The target is a calcium-binding protein from a Betaproteobacteria bacterium: MQGLLEEMQQCKSVKACIDFALTDAYGEYEHASAWLTCIETMFGRFDRVRLMGEQVALQGFNLENELTVVVVCRKGKRRACIALDSVEFPDITPIEARWLKAWRKSSRGVA

The starting design is a 75-residue minibinder: MSDKERQALESIYDFAGVPPKDLRLVVEFEPNPKGISRILYEFRDFWIVGHFDKNDKIEHLSIQPKSDPKPKPPN

This is the structural model for those sequences.
């Protein structure tokens, strides 16, 4: 039986990723929640990200104001949430890059 | 300087390494009906936005290249 990560890895196009993520998601909140689940699953292996060249510890992912997907970061005792589109993941794979592209396309919409 | 700006500048310096003197305040957007507000800064070829909750606490940062559309006020 395949797990969620294995199913996500079988999506071979941006459209396939979006269709998979939004299966049975009908409202704005359900769309955001579905994307959070997919992002957490695909990018759970990372323990750090870069923000404008600065490495920061990655603690997790969340939804914030207006259903924005954020990365929860820590630096010493300080914590900040950073928009997912604002961070770089080190040594990202082509499959991971495809999922980020899918999220960006779905989140930005046509407008 | 407002408390919102202080929070944003501290977070930007702490996490992005950009000191306040290198940031240009572009606009402090008015809160939307839910009380959500934003402050837009410019740094070189980037837009940097501090996003605040209804209690005027910094909630998150976003950073985008200027080739992307200019950040908008909160809905």
């Amino acid at each position: 039986m395949q797990g969620l990560l294995e199913e996500m890895q079988q999506c071979k196009s941006v459209k396939a990723c979006i269709d998979f993520a939004l299966t049975d998601a009908y409202g704005e909140y359900e769309h955001a929640s579905a994307w959070l689940t997919c992002i957490e699953t695909m990018f759970g292996r990372f323990d750090r990200v870069r923000l404008m060249g600065e490495q920061v510890a990655l603690q997790g992912f969340n939804l914030e104001n207006e259903l924005t997907v954020v990365v929860v970061c820590r630096k010493g005792k300080r914590r900040a949430c950073i928009a997912l589109d604002s961070v770089e993941f080190p040594d990202i794979t082509p499959i991971e890059a495809r999922w980020l592209k899918a999220w960006r396309k779905s989140s930005r919409g046509v407008a | 300087m407002s408390d919102k700006e202080r929070q944003a500048l501290e977070s930007i310096y702490d996490f992005a390494g950009v000191p306040p003197k290198d940031l240009r305040l572009v606009v402090e957007f008015e809160p939307n009906p839910k009380g959500i507000s934003r402050i837009l800064y410019e740094f070189r070829d980037f837009w940097i936005v501090g996003h605040f909750d209804k209690n005027d606490k910094i909630e998150h940062l976003s950073i985008q290249p200027k080739s992307d559309p200019k950040p908008k006020p909160p809905n």

The site lies mainly on target strands, where nonpolar L51, M52, V56 and A80 meet basic K75 and R78. The binder faces it with its first helix and its sheet, whose fourth strand hydrogen-bonds to the backbone of target C81. All structures and binding changes here are computed predictions, not observations. Each step makes substitutions in the parent sequence, the best binder so far.

Q: Binder D14 forms a salt bridge with target R78, and binder F46 rests on target M52. Is D14Y/F46Y worth synthesizing for tighter binding?

A: Likely yes. Predicted binding improves, and this becomes the parent sequence. Y14 trades the salt bridge for packing against target K75 and R78 and hydrogen bonds with K75, while Y46 stays on target M52. Either substitution could be responsible.

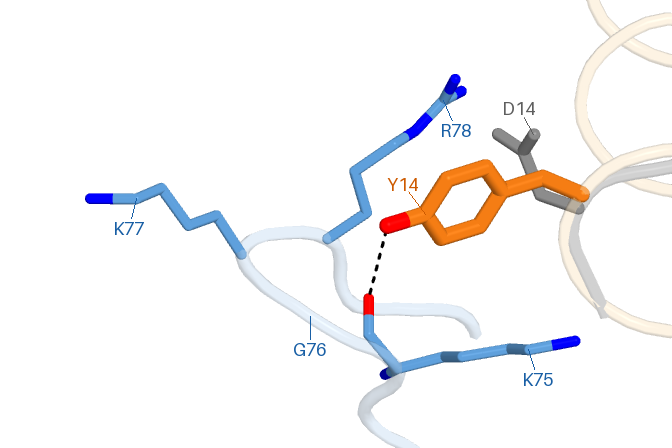
D14Y beside target K75 and R78, with the old side chain gray, the new one orange and target residues blue. Dashes in these pictures mark polar contacts in a single prediction; only those that persist from model to model count as bonds in the text.

Q: Binder I36 contacts target N65 and E66, while binder L61 pairs with the target strand and touches its I82. Does I36N/L61Y disrupt association?

A: Yes, severely in the prediction, so the parent sequence stays. Y61 keeps its contacts, but N36 only grazes target N65, and binder R38 loses its salt bridge to target E66. A polar residue may seat this binder loop less well.

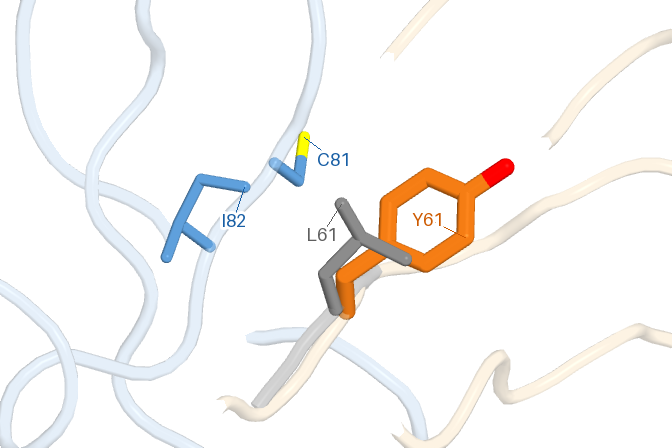
L61Y beside target C81 and I82.

Q: Binder F52 grazes target N65, and binder L61 lies against target I82. How does F52Y/L61V look for binding?

A: Poor; modelled binding deteriorates, and both are dropped. Y52 finds no lasting contact. V61 keeps the backbone pairing but loses target I82, perhaps because valine is shorter.

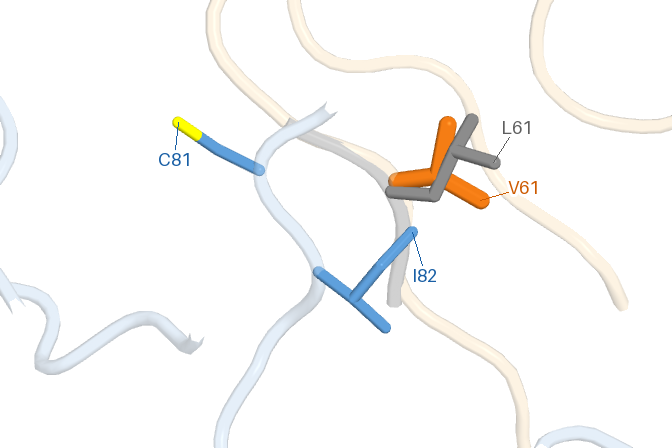
L61V beside target C81 and I82.

Q: Binder F43 covers target M52, and binder P74 brushes target E66. Could F43T/P74L weaken the interaction?

A: Yes, it is expected to weaken greatly, and neither is kept. Neither new residue holds a target contact. Threonine is probably too small to replace a ring against methionine.

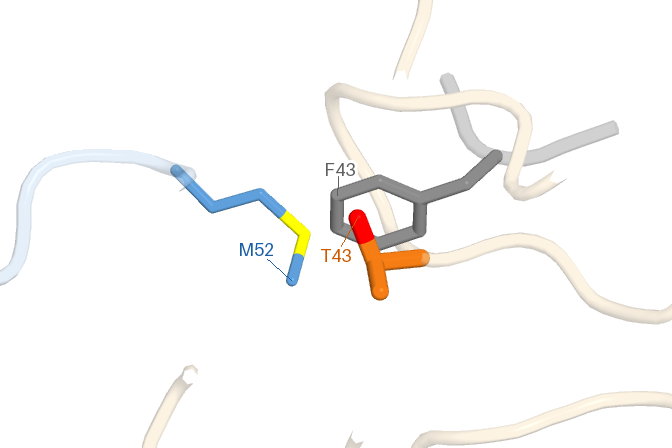
F43T beside target M52.

Q: Binder S11 scarcely reaches target A80, while binder V18 and F43 meet target M52. Is S11Y/V18I/F43Y worth making for tighter binding?

A: Likely yes. Computed binding improves, and all three join the parent sequence. The binder shifts, and Y11 lies along target R78 and hydrogen-bonds to the backbone of target R79. I18 and Y43 stay on target M52, binder F15 gains target V56 and C73, and binder Y14 releases target K75. The new Y11 contacts plausibly help, though their effect is not isolated.

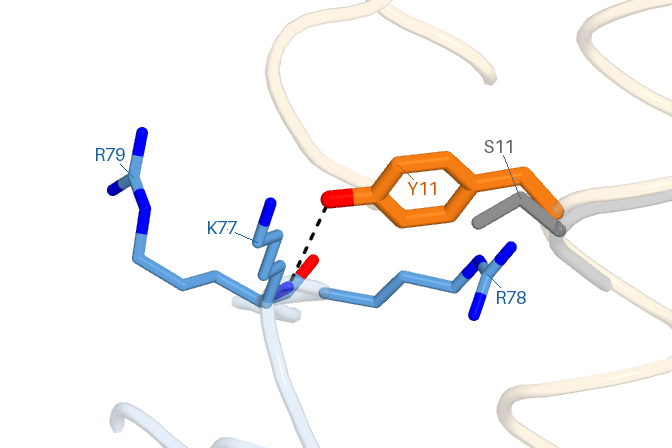
S11Y near target K77, R78 and R79, with the old binder laid onto the new pose.

Q: Binder Y14 leans on target R78, and binder Y43 on target M52. Does Y14F/Y43N disrupt association?

A: Yes, predicted association falls sharply, and the parent sequence stands. F14 adds contact with target K75, but N43 leaves target M52, and binder Y11 and F15 lose contacts too. Small, polar asparagine probably suits the methionine poorly.

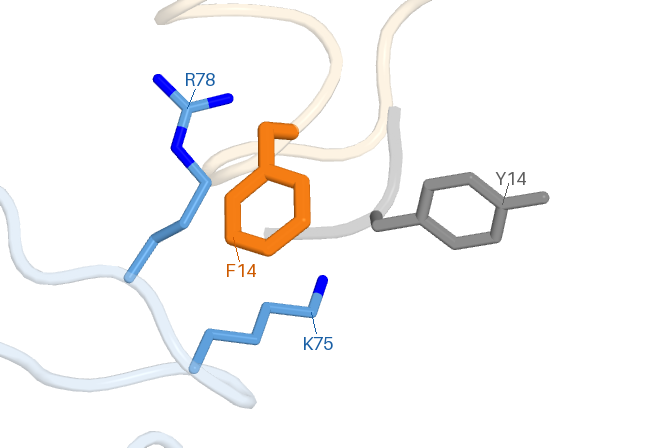
Y14F beside target K75 and R78.

Q: Binder F15 nestles among target V56, C73, A80, I82 and their neighbors. Binder Y43 meets target M52, and binder E59 grazes target R79. How does F15Y/Y43D/E59Q look?

A: Very poor; predicted binding is far worse, and the variant is discarded. Its placement on the target is too uncertain for contacts to explain why, though a charge beside methionine may contribute.

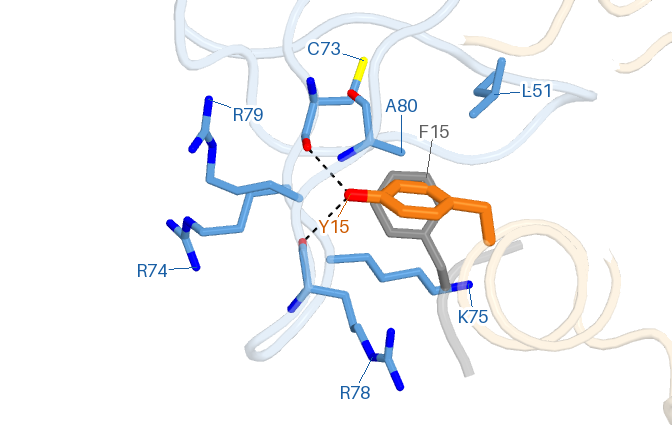
F15Y among target L51, C73, K75, R78 and A80.

Q: Binder Y14 rests on target R78, and binder D68 forms a salt bridge with target R108. Could Y14D/D68Y weaken the interaction?

A: Unlikely; it is predicted to strengthen, and both enter the parent sequence. The restored D14 touches target R78 and regains their salt bridge, while Y68 exchanges its own bridge for packing on target A83. The gain could come from either change or both.

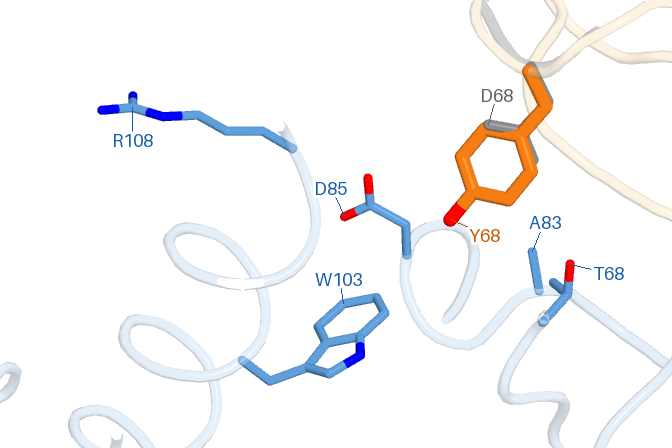
D68Y near target A83, D85, W103 and R108.

Q: Binder F15 fills its pocket, binder S62 hydrogen-bonds to target E64, and binder P65 skims target A83, D85 and S86. Is F15Q/S62R/P65S worth synthesizing?

A: No, it is expected to bind far worse and is set aside. The binder shifts, Q15 retains only target A80, and S65 has no stable contact. R62 forms a salt bridge with target D85 but approaches positively charged target R108. Lost nonpolar packing and charge repulsion are both plausible causes.

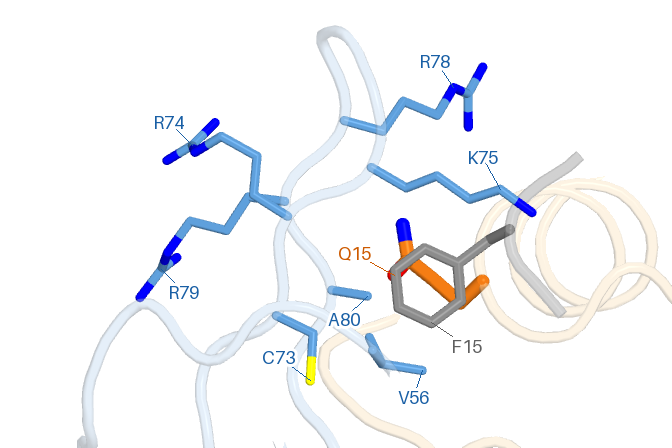
F15Q among target V56, C73, R78 and A80.

Q: Binder Y11 contacts target R78 and bonds to the backbone of target R79, a residue that binder H60 also touches. Does Y11F/H60M disrupt association?

A: Yes, modelled association weakens, so neither is kept. M60 adds target C81, while F11 stays on target R78 but loses the hydrogen bond. This suggests that the tyrosine hydroxyl is useful.

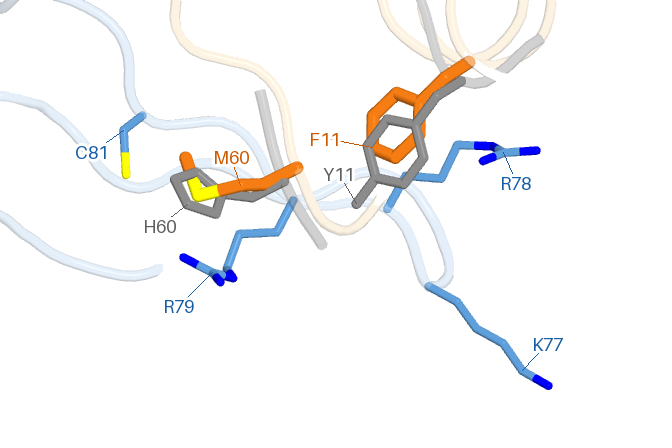
Y11F/H60M beside target R78, R79 and C81.

Q: Binder F15 reaches target C73 and I82 within its pocket, and binder I63 touches target L51 and I82. How does F15Y/I63V look?

A: Very poor; computed binding deteriorates greatly, and the parent sequence stays. Y15 gains a backbone hydrogen bond to target K75 but loses target C73 and I82, and V63 loses target L51. The pocket may resist a hydroxyl, and valine may leave a gap.

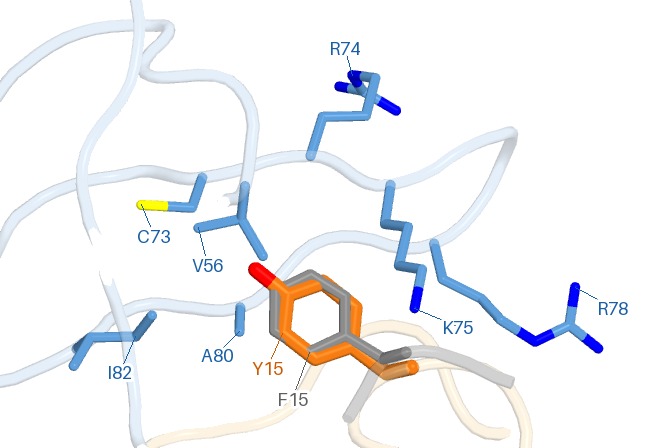
F15Y among target V56, C73, K75 and I82.

Q: Binder Y43 sits on target M52, and binder E59 brushes target R79. Could Y43M/E59L weaken the interaction?

A: Yes, weaker binding is predicted, and both are dropped. M43 hardly reaches target M52, and L59 has no steady partner. A flexible chain probably covers the methionine less well than a ring.

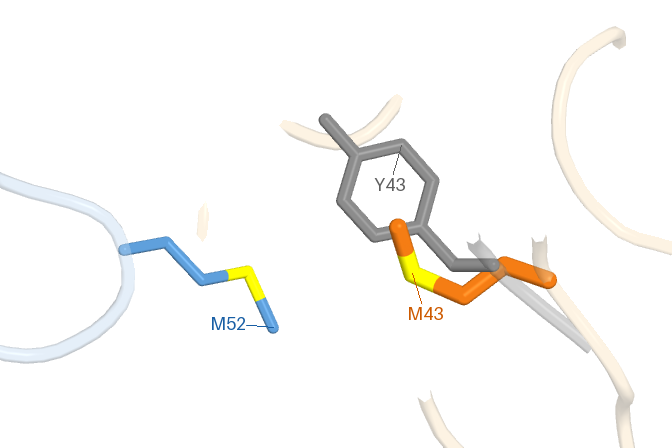
Y43M beside target M52.

Q: Binder Y11 engages target R78 and R79, while binder Q64 and P65 lightly touch the area around target A83 and S86. Is Y11F/Q64N/P65M worth making?

A: No, modelled binding is much worse, and it is not kept. N64 hydrogen-bonds to the backbone of target A83, and M65 contacts target D85 and S86. However, F11 lacks the bond to target R79, and binder F15 and I18 lose target V56 and M52, respectively. These losses may outweigh the gains.

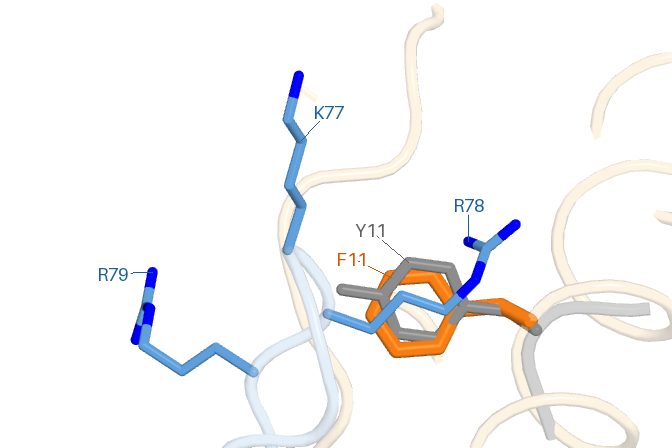
Y11F beside target K77, R78 and R79.

Q: Binder L61 pairs with the backbone of target R79 and C81 and touches target A80. Binder Q64 grazes target E64, A83 and S86. Does L61I/Q64M disrupt association?

A: No, predicted association is about the same, and the parent sequence is retained. The contacts persist, probably because backbone pairing tolerates a similar side chain and position 64 remains peripheral.

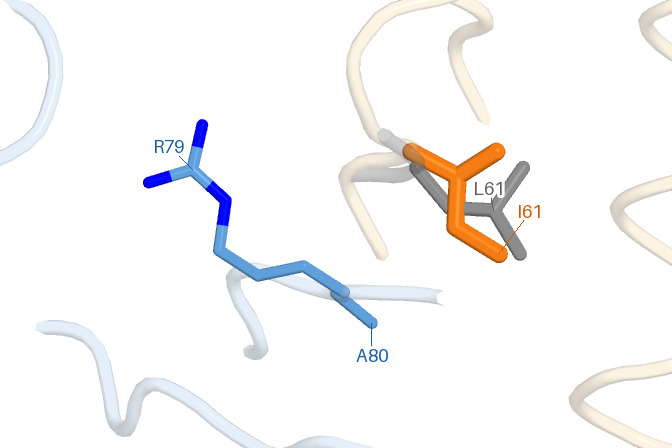
L61I beside target R79 and A80.

Q: Binder F15 occupies its pocket, while binder Y43 and L61 touch target M52 and A80, respectively. How does F15I/Y43L/L61F look?

A: Poor; computed binding declines, and none is carried forward. L43 and F61 keep their partners, but I15 reaches only target R78, R79 and A80. Isoleucine probably underfills the pocket.

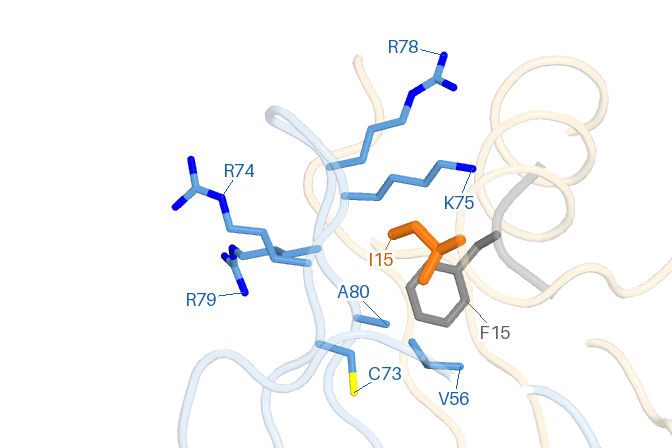
F15I among target V56, C73, R78, R79 and A80.

Q: Binder E10 skims target R78, while binder Y11 lies along it and bonds to target R79. Could E10L/Y11Q weaken the interaction?

A: Yes, a large loss is predicted, so the parent sequence stands. L10 makes no lasting contact, and Q11 touches target R78 without the bond to R79. Glutamine may be unable to place its polar group as tyrosine does.

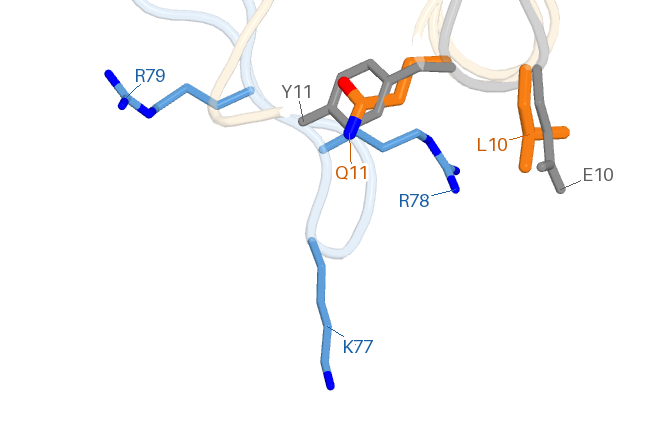
E10L/Y11Q near target K77, R78 and R79.

Q: Binder E59 grazes target R79, and binder Q64 brushes target E64, A83 and S86. Is E59Y/Q64N worth synthesizing?

A: No, it is expected to bind far worse and is dropped. Y59 still only grazes target R79, while N64 and binder P65 settle against target A83. These contacts do not explain the loss.

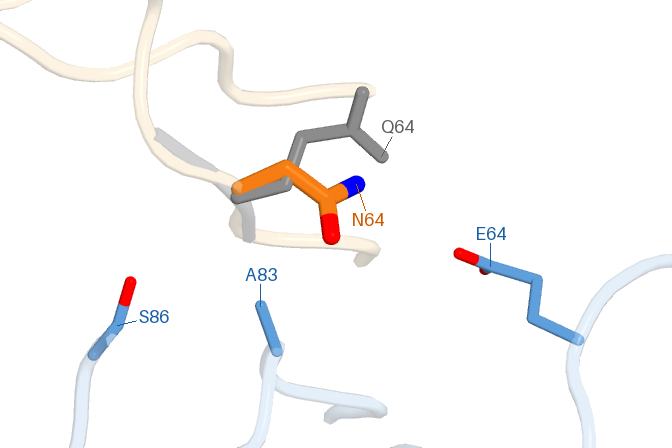
Q64N near target E64, A83 and S86.

The best design overall comes from step 8, carries S11Y/V18I/F43Y/F46Y/D68Y, and is predicted to bind far better than the start: MSDKERQALEYIYDFAGIPPKDLRLVVEFEPNPKGISRILYEYRDYWIVGHFDKNDKIEHLSIQPKSYPKPKPPN

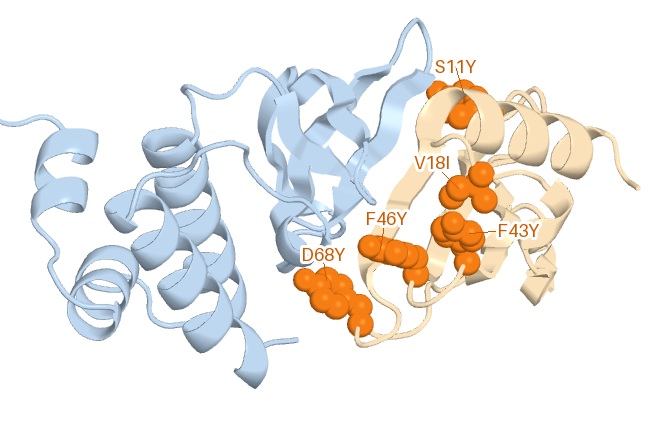
The final complex, with the target pale blue, the binder pale orange and side chains that differ from the start as orange spheres.

Against this target, the predictions favor a binder helix with phenylalanine at 15, filling the pocket around target V56, C73, A80 and I82. Beside it, they favor tyrosine at 11, lying on target R78 and bonding to the R79 backbone. Aspartate at 14 pairs with target R78, though tyrosine there also appears in improved designs.

Binder I18, Y43 and Y46 surround target M52, with an aromatic ring preferred at 43. Binder L61 and I63 combine nonpolar packing with backbone pairing to target R79, C81 and A83. Binder S62 hydrogen-bonds to target E64, and binder Y68 covers target A83.

The predictions argue against smaller or more polar residues at binder position 15, losing the hydroxyl at 11 or the ring at 43, and shortening 63 or 64. Because the substitutions come in groups, each of these preferences is an inference.